Engineer: The target is a bacterial thioredoxin-like fold domain-containing protein.

Target sequence: MLKQITLAASMVLAGAQMALAEMQLVMVEQPGCAYCAAWNDEIAPAYPNTAEGRFAPLVRADLHIGPPKGVEYARRVNFTPTFILIDNGAEVARIEGYPGEDFFWPIFAKLLQDHSGFEPVGN

Starting nanobody, numbered sequentially along its chain: QLQLVESGGGLVQAGGSMRLSCAASRNVHMVILGWHRQAPGKQRELVAKIYNDFTIYADSVKGRFTISRDNTKNTVYLQMNSLKVEDTAVYYCAADFTSIKLDYWGQGTQVTVSS

Analyst: All structures and binding outcomes here are computed predictions, not measurements.

Engineer: Is the interaction with the target likely to be reinforced by the binder mutations I32→V + T98→V?

Analyst: Yes, likely reinforced, and this design becomes the baseline. In CDR1, the smaller V32 still rests against target P99 and F103. In CDR3, V98 keeps threonine's contacts with target G97, Y98 and P99, including the backbone hydrogen bond to Y98. Swapping a hydroxyl for a methyl may suit this largely nonpolar patch, but the trial cannot separate the two mutations.

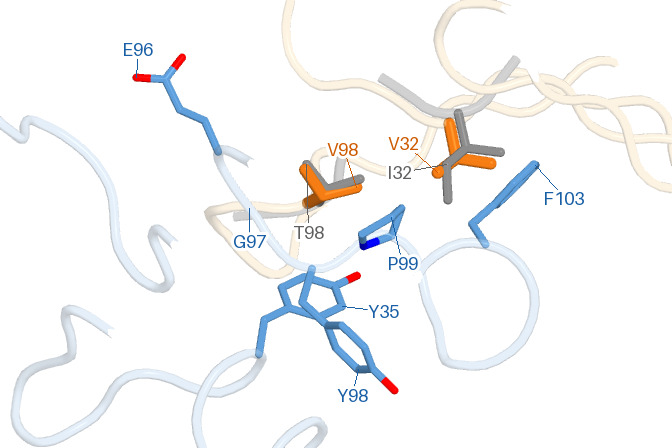
Binder I32→V + T98→V, with old side chains gray, new ones orange, and target residues including Y98, P99 and F103 blue. Dashes in these pictures mark polar contacts in a single prediction; the description keeps to bonds found in a majority of the models.

Engineer: Predict the consequence of V98→M + I100→M for target engagement.

Analyst: Probably weaker engagement, so the baseline stands. Binder M98 leaves the target's G97–P99 loop for target Y35, giving up the backbone hydrogen bond. Binder M100 also settles against Y35, which isoleucine only grazes, while binder D96 and K101 lose their hold on it. The longer side chains seem to rearrange CDR3 unfavorably.

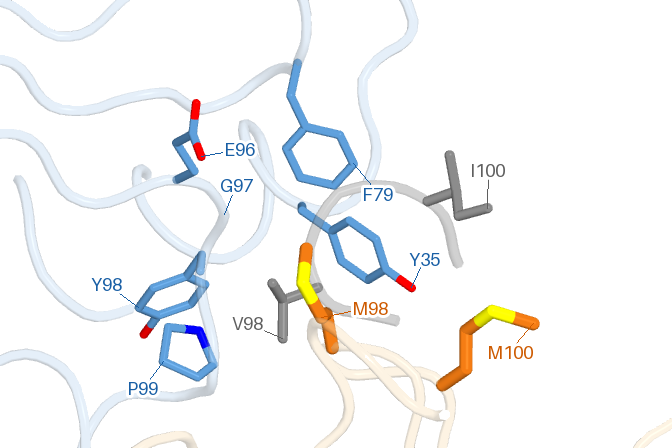
Binder V98→M + I100→M near target Y35, G97, Y98 and P99.

Engineer: M30→N + K49→Y: good idea or bad idea for binding?

Analyst: Bad idea; predicted binding drops sharply. In CDR1, N30 trades methionine's packing against target F79 and E96 for a hydrogen bond to the E96 backbone. In CDR2, Y49 still touches target F103 but, being neutral, loses lysine's salt bridge to target D102. Either loss could matter, and neither mutation is kept.

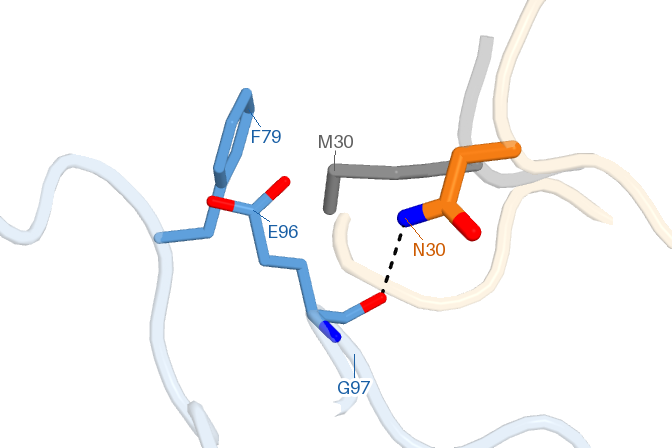
Binder M30→N beside target F79, E96 and G97.

Engineer: What is the expected effect of M30→Y + T55→I on binding?

Analyst: They are expected to diminish it, so both are dropped. Binder Y30 keeps the contacts with target F79 and E96 and adds a hydrogen bond to E96. CDR2 position 55 only brushes target F103 either way. However, binder V98 loses its backbone bond to target Y98, perhaps because the rigid ring shifts how the loops sit.

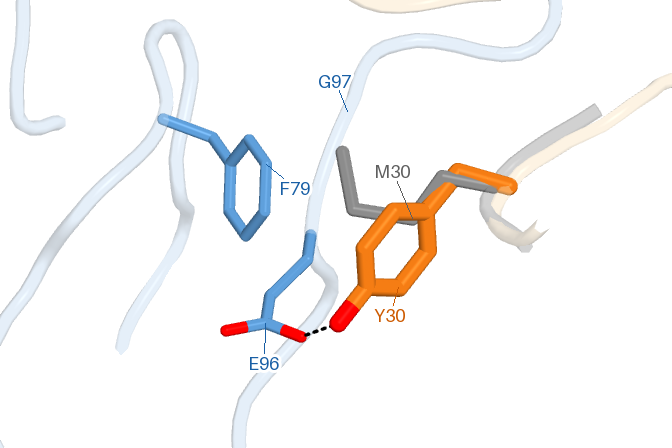
Binder M30→Y beside target F79, E96 and G97.

Engineer: Does M30→F + I56→Y render the binder less effective?

Analyst: Yes, far less effective in the prediction, and the pair is discarded. Binder F30 still meets target F79 and E96, and Y56 in CDR2 still meets target D102 and F103. Binder K49 gains packing against D102, but the backbone bond between binder V98 and target Y98 disappears again. Both trials with a ring at position 30 share that loss, which suggests a poor fit, although Y56 may contribute here.

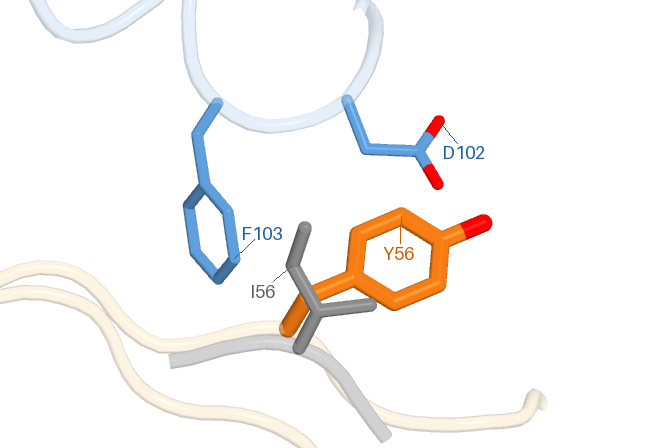
Binder I56→Y beside target D102 and F103.

Engineer: Is I56→K + K101→P likely to reinforce the interaction?

Analyst: Yes, it likely does, and both mutations join the baseline. Binder K56 keeps isoleucine's contacts with target D102 and F103, and binder K49 now packs against D102 too. In CDR3, P101 touches target A34 and Y35, as lysine does. A positive charge near the acidic D102 may help, and proline may stiffen the loop, but neither can be credited alone.

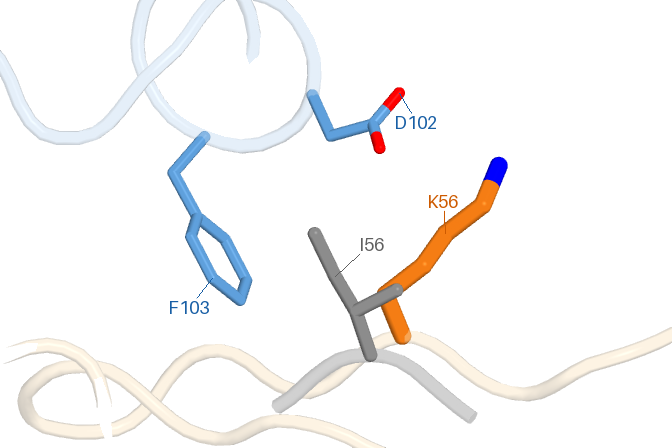
Binder I56→K beside target D102 and F103.

Engineer: What does K56→T mean for target engagement?

Analyst: Probably much weaker engagement, so lysine stays. Binder T56 still touches target F103 but no longer reaches D102, and a new backbone hydrogen bond from binder I100 to target Y35 does not compensate. This lone mutation suggests that lysine's length, its charge or both matter beside the aspartate.

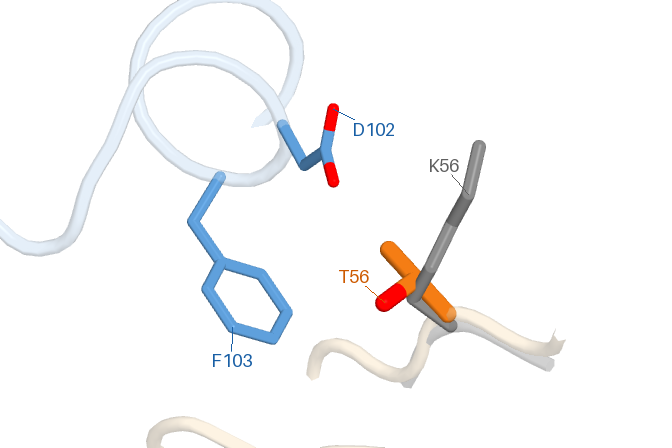
Binder K56→T beside target D102 and F103.

Engineer: Is F54→R + D96→N a good or bad idea for binding?

Analyst: A bad one; modelled binding drops, and the baseline holds. In CDR2, F54 lies across the target's helical residues F103, P106, I107 and K110. Arginine hydrogen-bonds to the P106 backbone but covers only F103 and P106. In CDR3, N96 loses aspartate's hydrogen bond to target Y35 and finds no stable partner. Both changes are plausible costs.

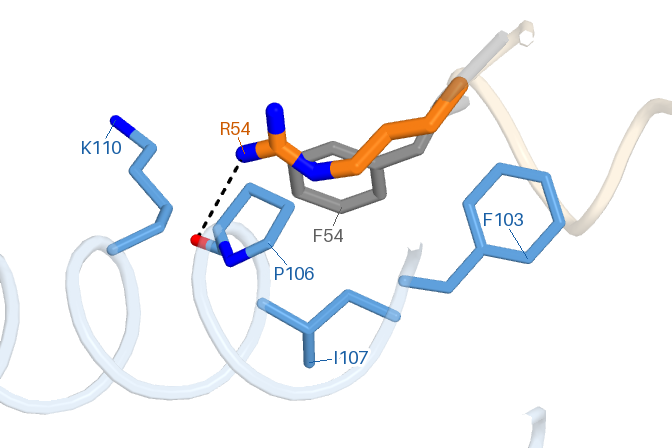
Binder F54→R beside target F103, P106, I107 and K110.

Engineer: Briefly, what effect is expected from F54→T + I100→V?

Analyst: Binding is expected to diminish greatly, so neither is kept. The small binder T54 also misses target I107 and K110, while position 100 remains marginal to target Y35. Binder Y51 gains a hydrogen bond to the target E96 backbone, but binder K49 and P101 lose packing against target D102 and A34, respectively. Both replacements at 54 hint that this helix favors a broad hydrophobic ring, though neither is tested alone.

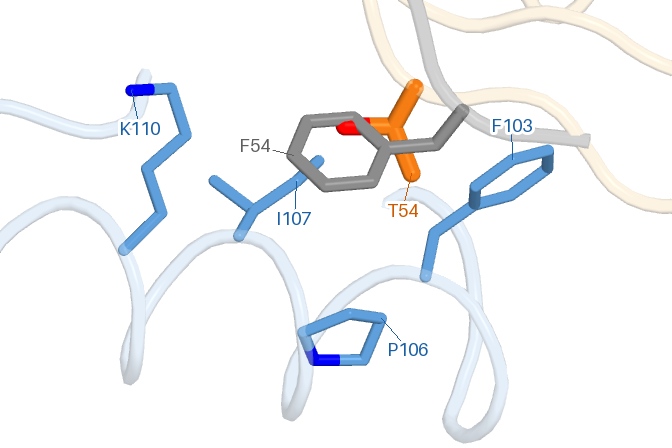
Binder F54→T beside target F103, P106, I107 and K110.

Engineer: Does M30→G + D53→S make the binder less effective?

Analyst: Yes, it is predicted to be far less effective, and both are set aside. Without a side chain, binder G30 loses target F79 and E96. CDR2 position 53 has no lasting contact before or after. CDR3 loosens as well: binder F97 loses its backbone bond to target Y35, and binder P101 leaves target A34.

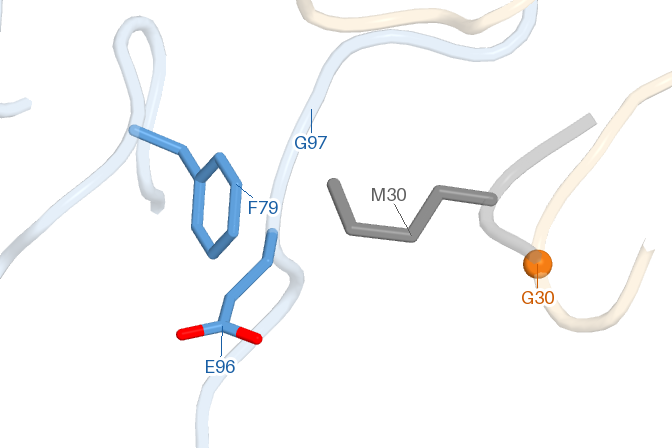
Binder M30→G near target F79, E96 and G97.

Engineer: Is the interaction likely to be reinforced by F97→M?

Analyst: No, likely undermined, so phenylalanine remains. In CDR3, F97 makes a backbone hydrogen bond to target Y35, whereas M97 hardly reaches that residue. Methionine has the same backbone atoms, so the ring may act indirectly, holding the loop in a shape that presents them.

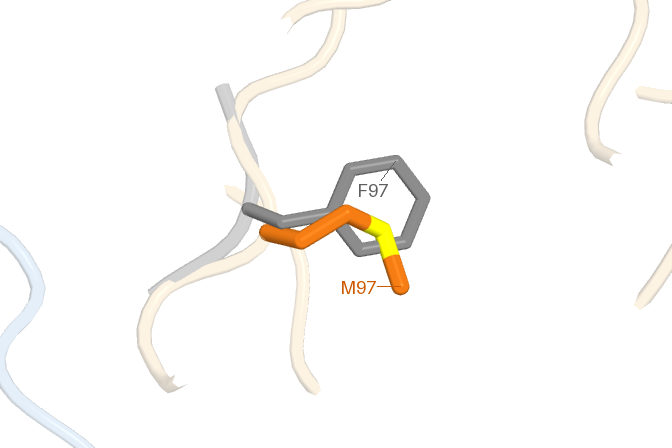
Close-up of binder F97→M, with no target residue near enough to draw.

Engineer: Predict how K56→S + V98→Y affects engagement.

Analyst: Probably much weaker engagement, leaving the baseline unchanged. The binder has no reliable predicted placement, so new contacts cannot explain the result. Serine may be too short to replace binder K56 against target D102, and tyrosine too bulky to replace binder V98 on the target's G97–P99 loop.

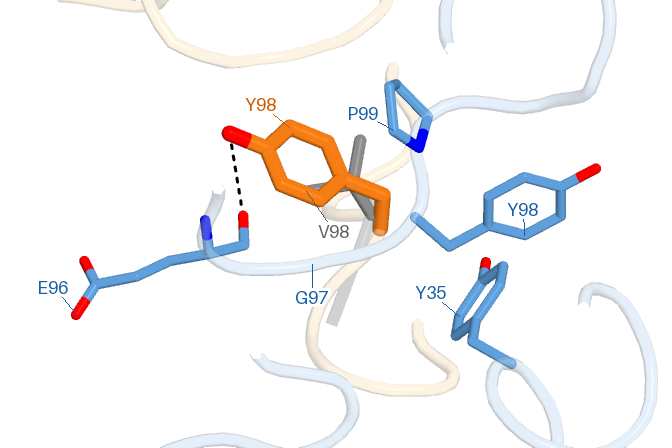
Binder V98→Y with target Y35, E96, G97, Y98 and P99.

Engineer: Y51→F + V98→Y: good or bad for binding?

Analyst: Bad; computed binding falls steeply, and both are dropped. In CDR2, F51 keeps tyrosine's contacts with target P99, F103 and I107. Binder Y98 keeps valine's packing, spreads onto target Y35 and E96, and hydrogen-bonds to the E96 backbone. Yet its backbone bond to target Y98 is gone, and binder K56 leaves target F103. Extra contacts may not make up for losing that backbone pairing.

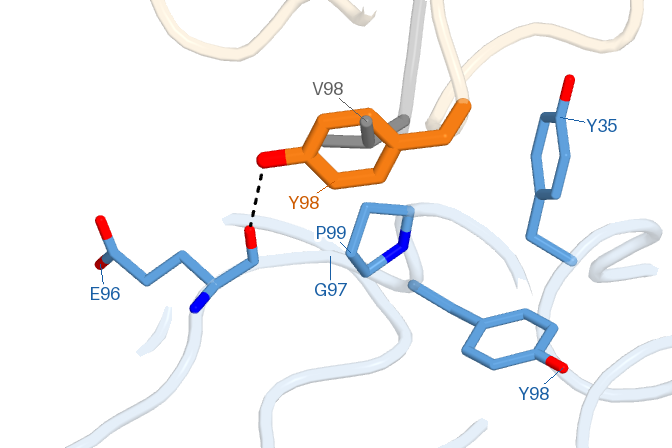
Binder V98→Y near target Y35 and the stretch from E96 to P99.

Engineer: What should I expect from Y51→L + F97→L?

Analyst: They are expected to diminish binding greatly, so the baseline stands. Binder L51 still touches target P99, F103 and I107, but binder L97, like methionine, loses the backbone bond to target Y35. Binder M30 also comes away from target F79 and E96, and binder F54 from target K110. Removing two rings may disturb the seating of all three loops.

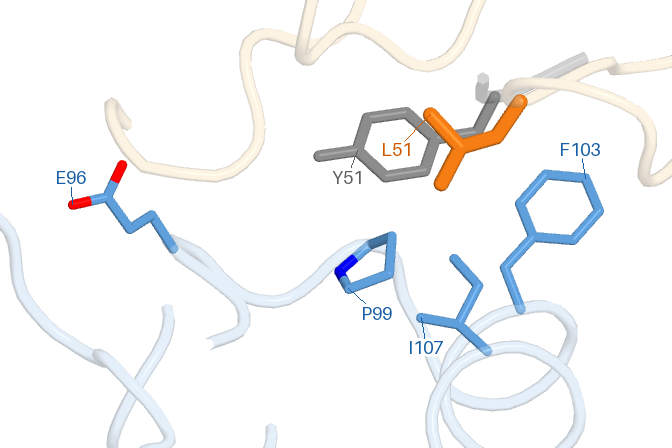
Binder Y51→L beside target E96, P99, F103 and I107.

Engineer: Is the binder less effective with M30→G + T55→A?

Analyst: Yes, far less effective as modelled, and neither carries forward. Binder G30 again gives up target F79 and E96, while A55, like threonine, only skims target F103. Binder F54 loses target K110, binder F97 its bond to target Y35, and binder P101 its contact with target A34. Glycine is the suspect, since it now accompanies two large drops.

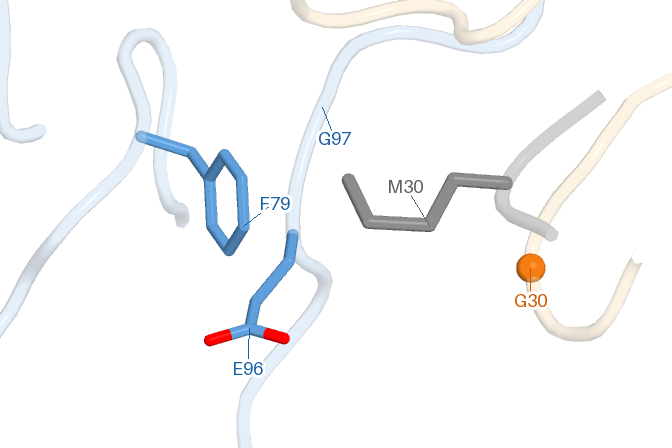
Binder M30→G with target F79, E96 and G97.

Engineer: Is M30→G alone likely to reinforce the interaction?

Analyst: No, it likely undermines it severely, so methionine stays. Position 30 loses target F79 and E96, and binder P101 again leaves target A34. Glycine is therefore enough for a large predicted loss without either earlier partner. It probably leaves a gap at the interface and may also make CDR1 more flexible.

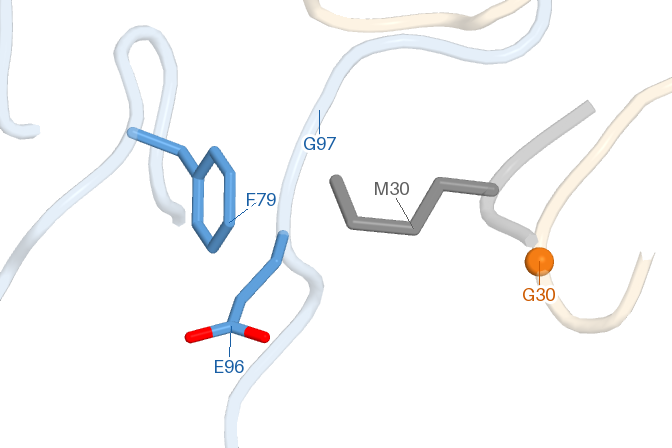
Binder M30→G beside target F79, E96 and G97.

Engineer: Predict the consequence of S99→L for engagement.

Analyst: Probably stronger engagement, and this becomes the baseline. In CDR3, serine touches only target F79, while leucine reaches both F79 and E96. Binder I100 gains a backbone bond to target Y35. In exchange, binder M30 loses target F79, binder D96 its bond to Y35, and binder P101 its contact with target A34. Leucine's larger nonpolar surface may cover the F79 ring well enough to outweigh those losses.

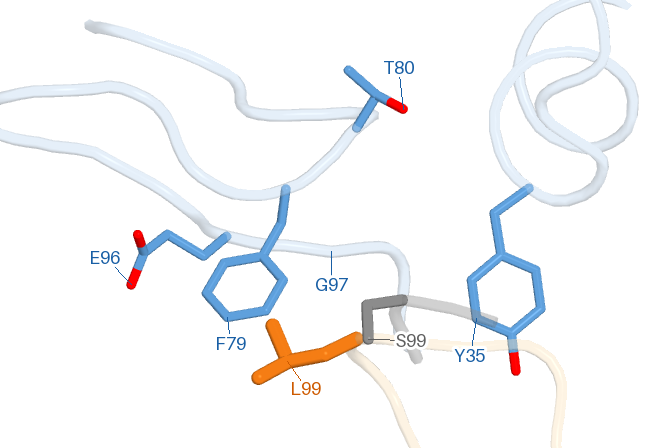
Binder S99→L near target Y35, F79, T80 and E96.

Engineer: K49→H: good idea or bad idea?

Analyst: Neither, really. Predicted binding holds about steady, and the baseline keeps lysine. Binder H49 still lies against target D102 and F103, with a hydrogen bond to D102 replacing the salt bridge, while binder K56 loses F103. A polar partner for the aspartate may be enough here.

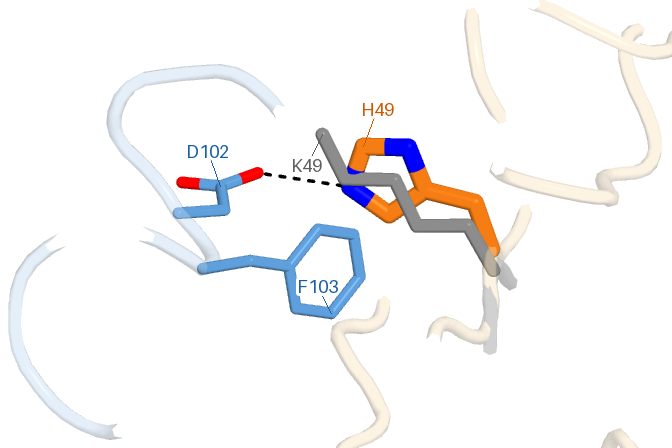
Binder K49→H beside target D102 and F103.

Engineer: Which design is best overall?

Analyst: The one carrying I32→V + I56→K + T98→V + S99→L + K101→P. It is predicted to bind far better than the start, with a confidently modelled interface.

Final sequence: QLQLVESGGGLVQAGGSMRLSCAASRNVHMVVLGWHRQAPGKQRELVAKIYNDFTKYADSVKGRFTISRDNTKNTVYLQMNSLKVEDTAVYYCAADFVLIPLDYWGQGTQVTVSS

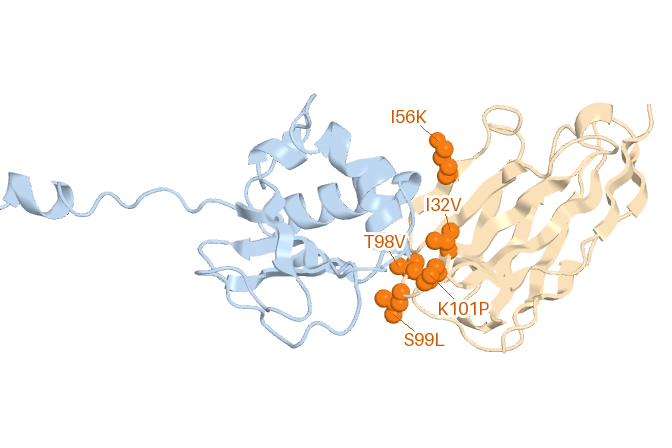
The final complex, with the target pale blue, the binder pale orange and side chains that differ from the start as orange spheres.

Engineer: What does this target want from a binder?

Analyst: The predictions favor hydrophobic cover over target P99 and the helix from F103 to K110, supplied by binder V32 and the rings of Y51 and F54. Beside target D102, they favor a long, positive side chain at binder 56 and a polar partner, lysine or histidine, at 49. Both lysines form salt bridges to D102 in the final model.

On the target's G97–P99 loop, they favor a compact residue at binder 98, such as valine, that preserves the backbone pairing. Around target F79 and E96, they favor flexible nonpolar side chains, binder M30 and L99. Target Y35 is held by the backbones of binder F97 and I100 and by packing from P101.

They weigh most directly against glycine at binder 30, threonine at 56 and methionine at 97. Paired mutations also argue, less conclusively, against rings or asparagine at 30, large side chains at 98 and removing the ring at 54. An added hydrogen bond is no guarantee of better predicted binding when existing packing or backbone pairing is lost.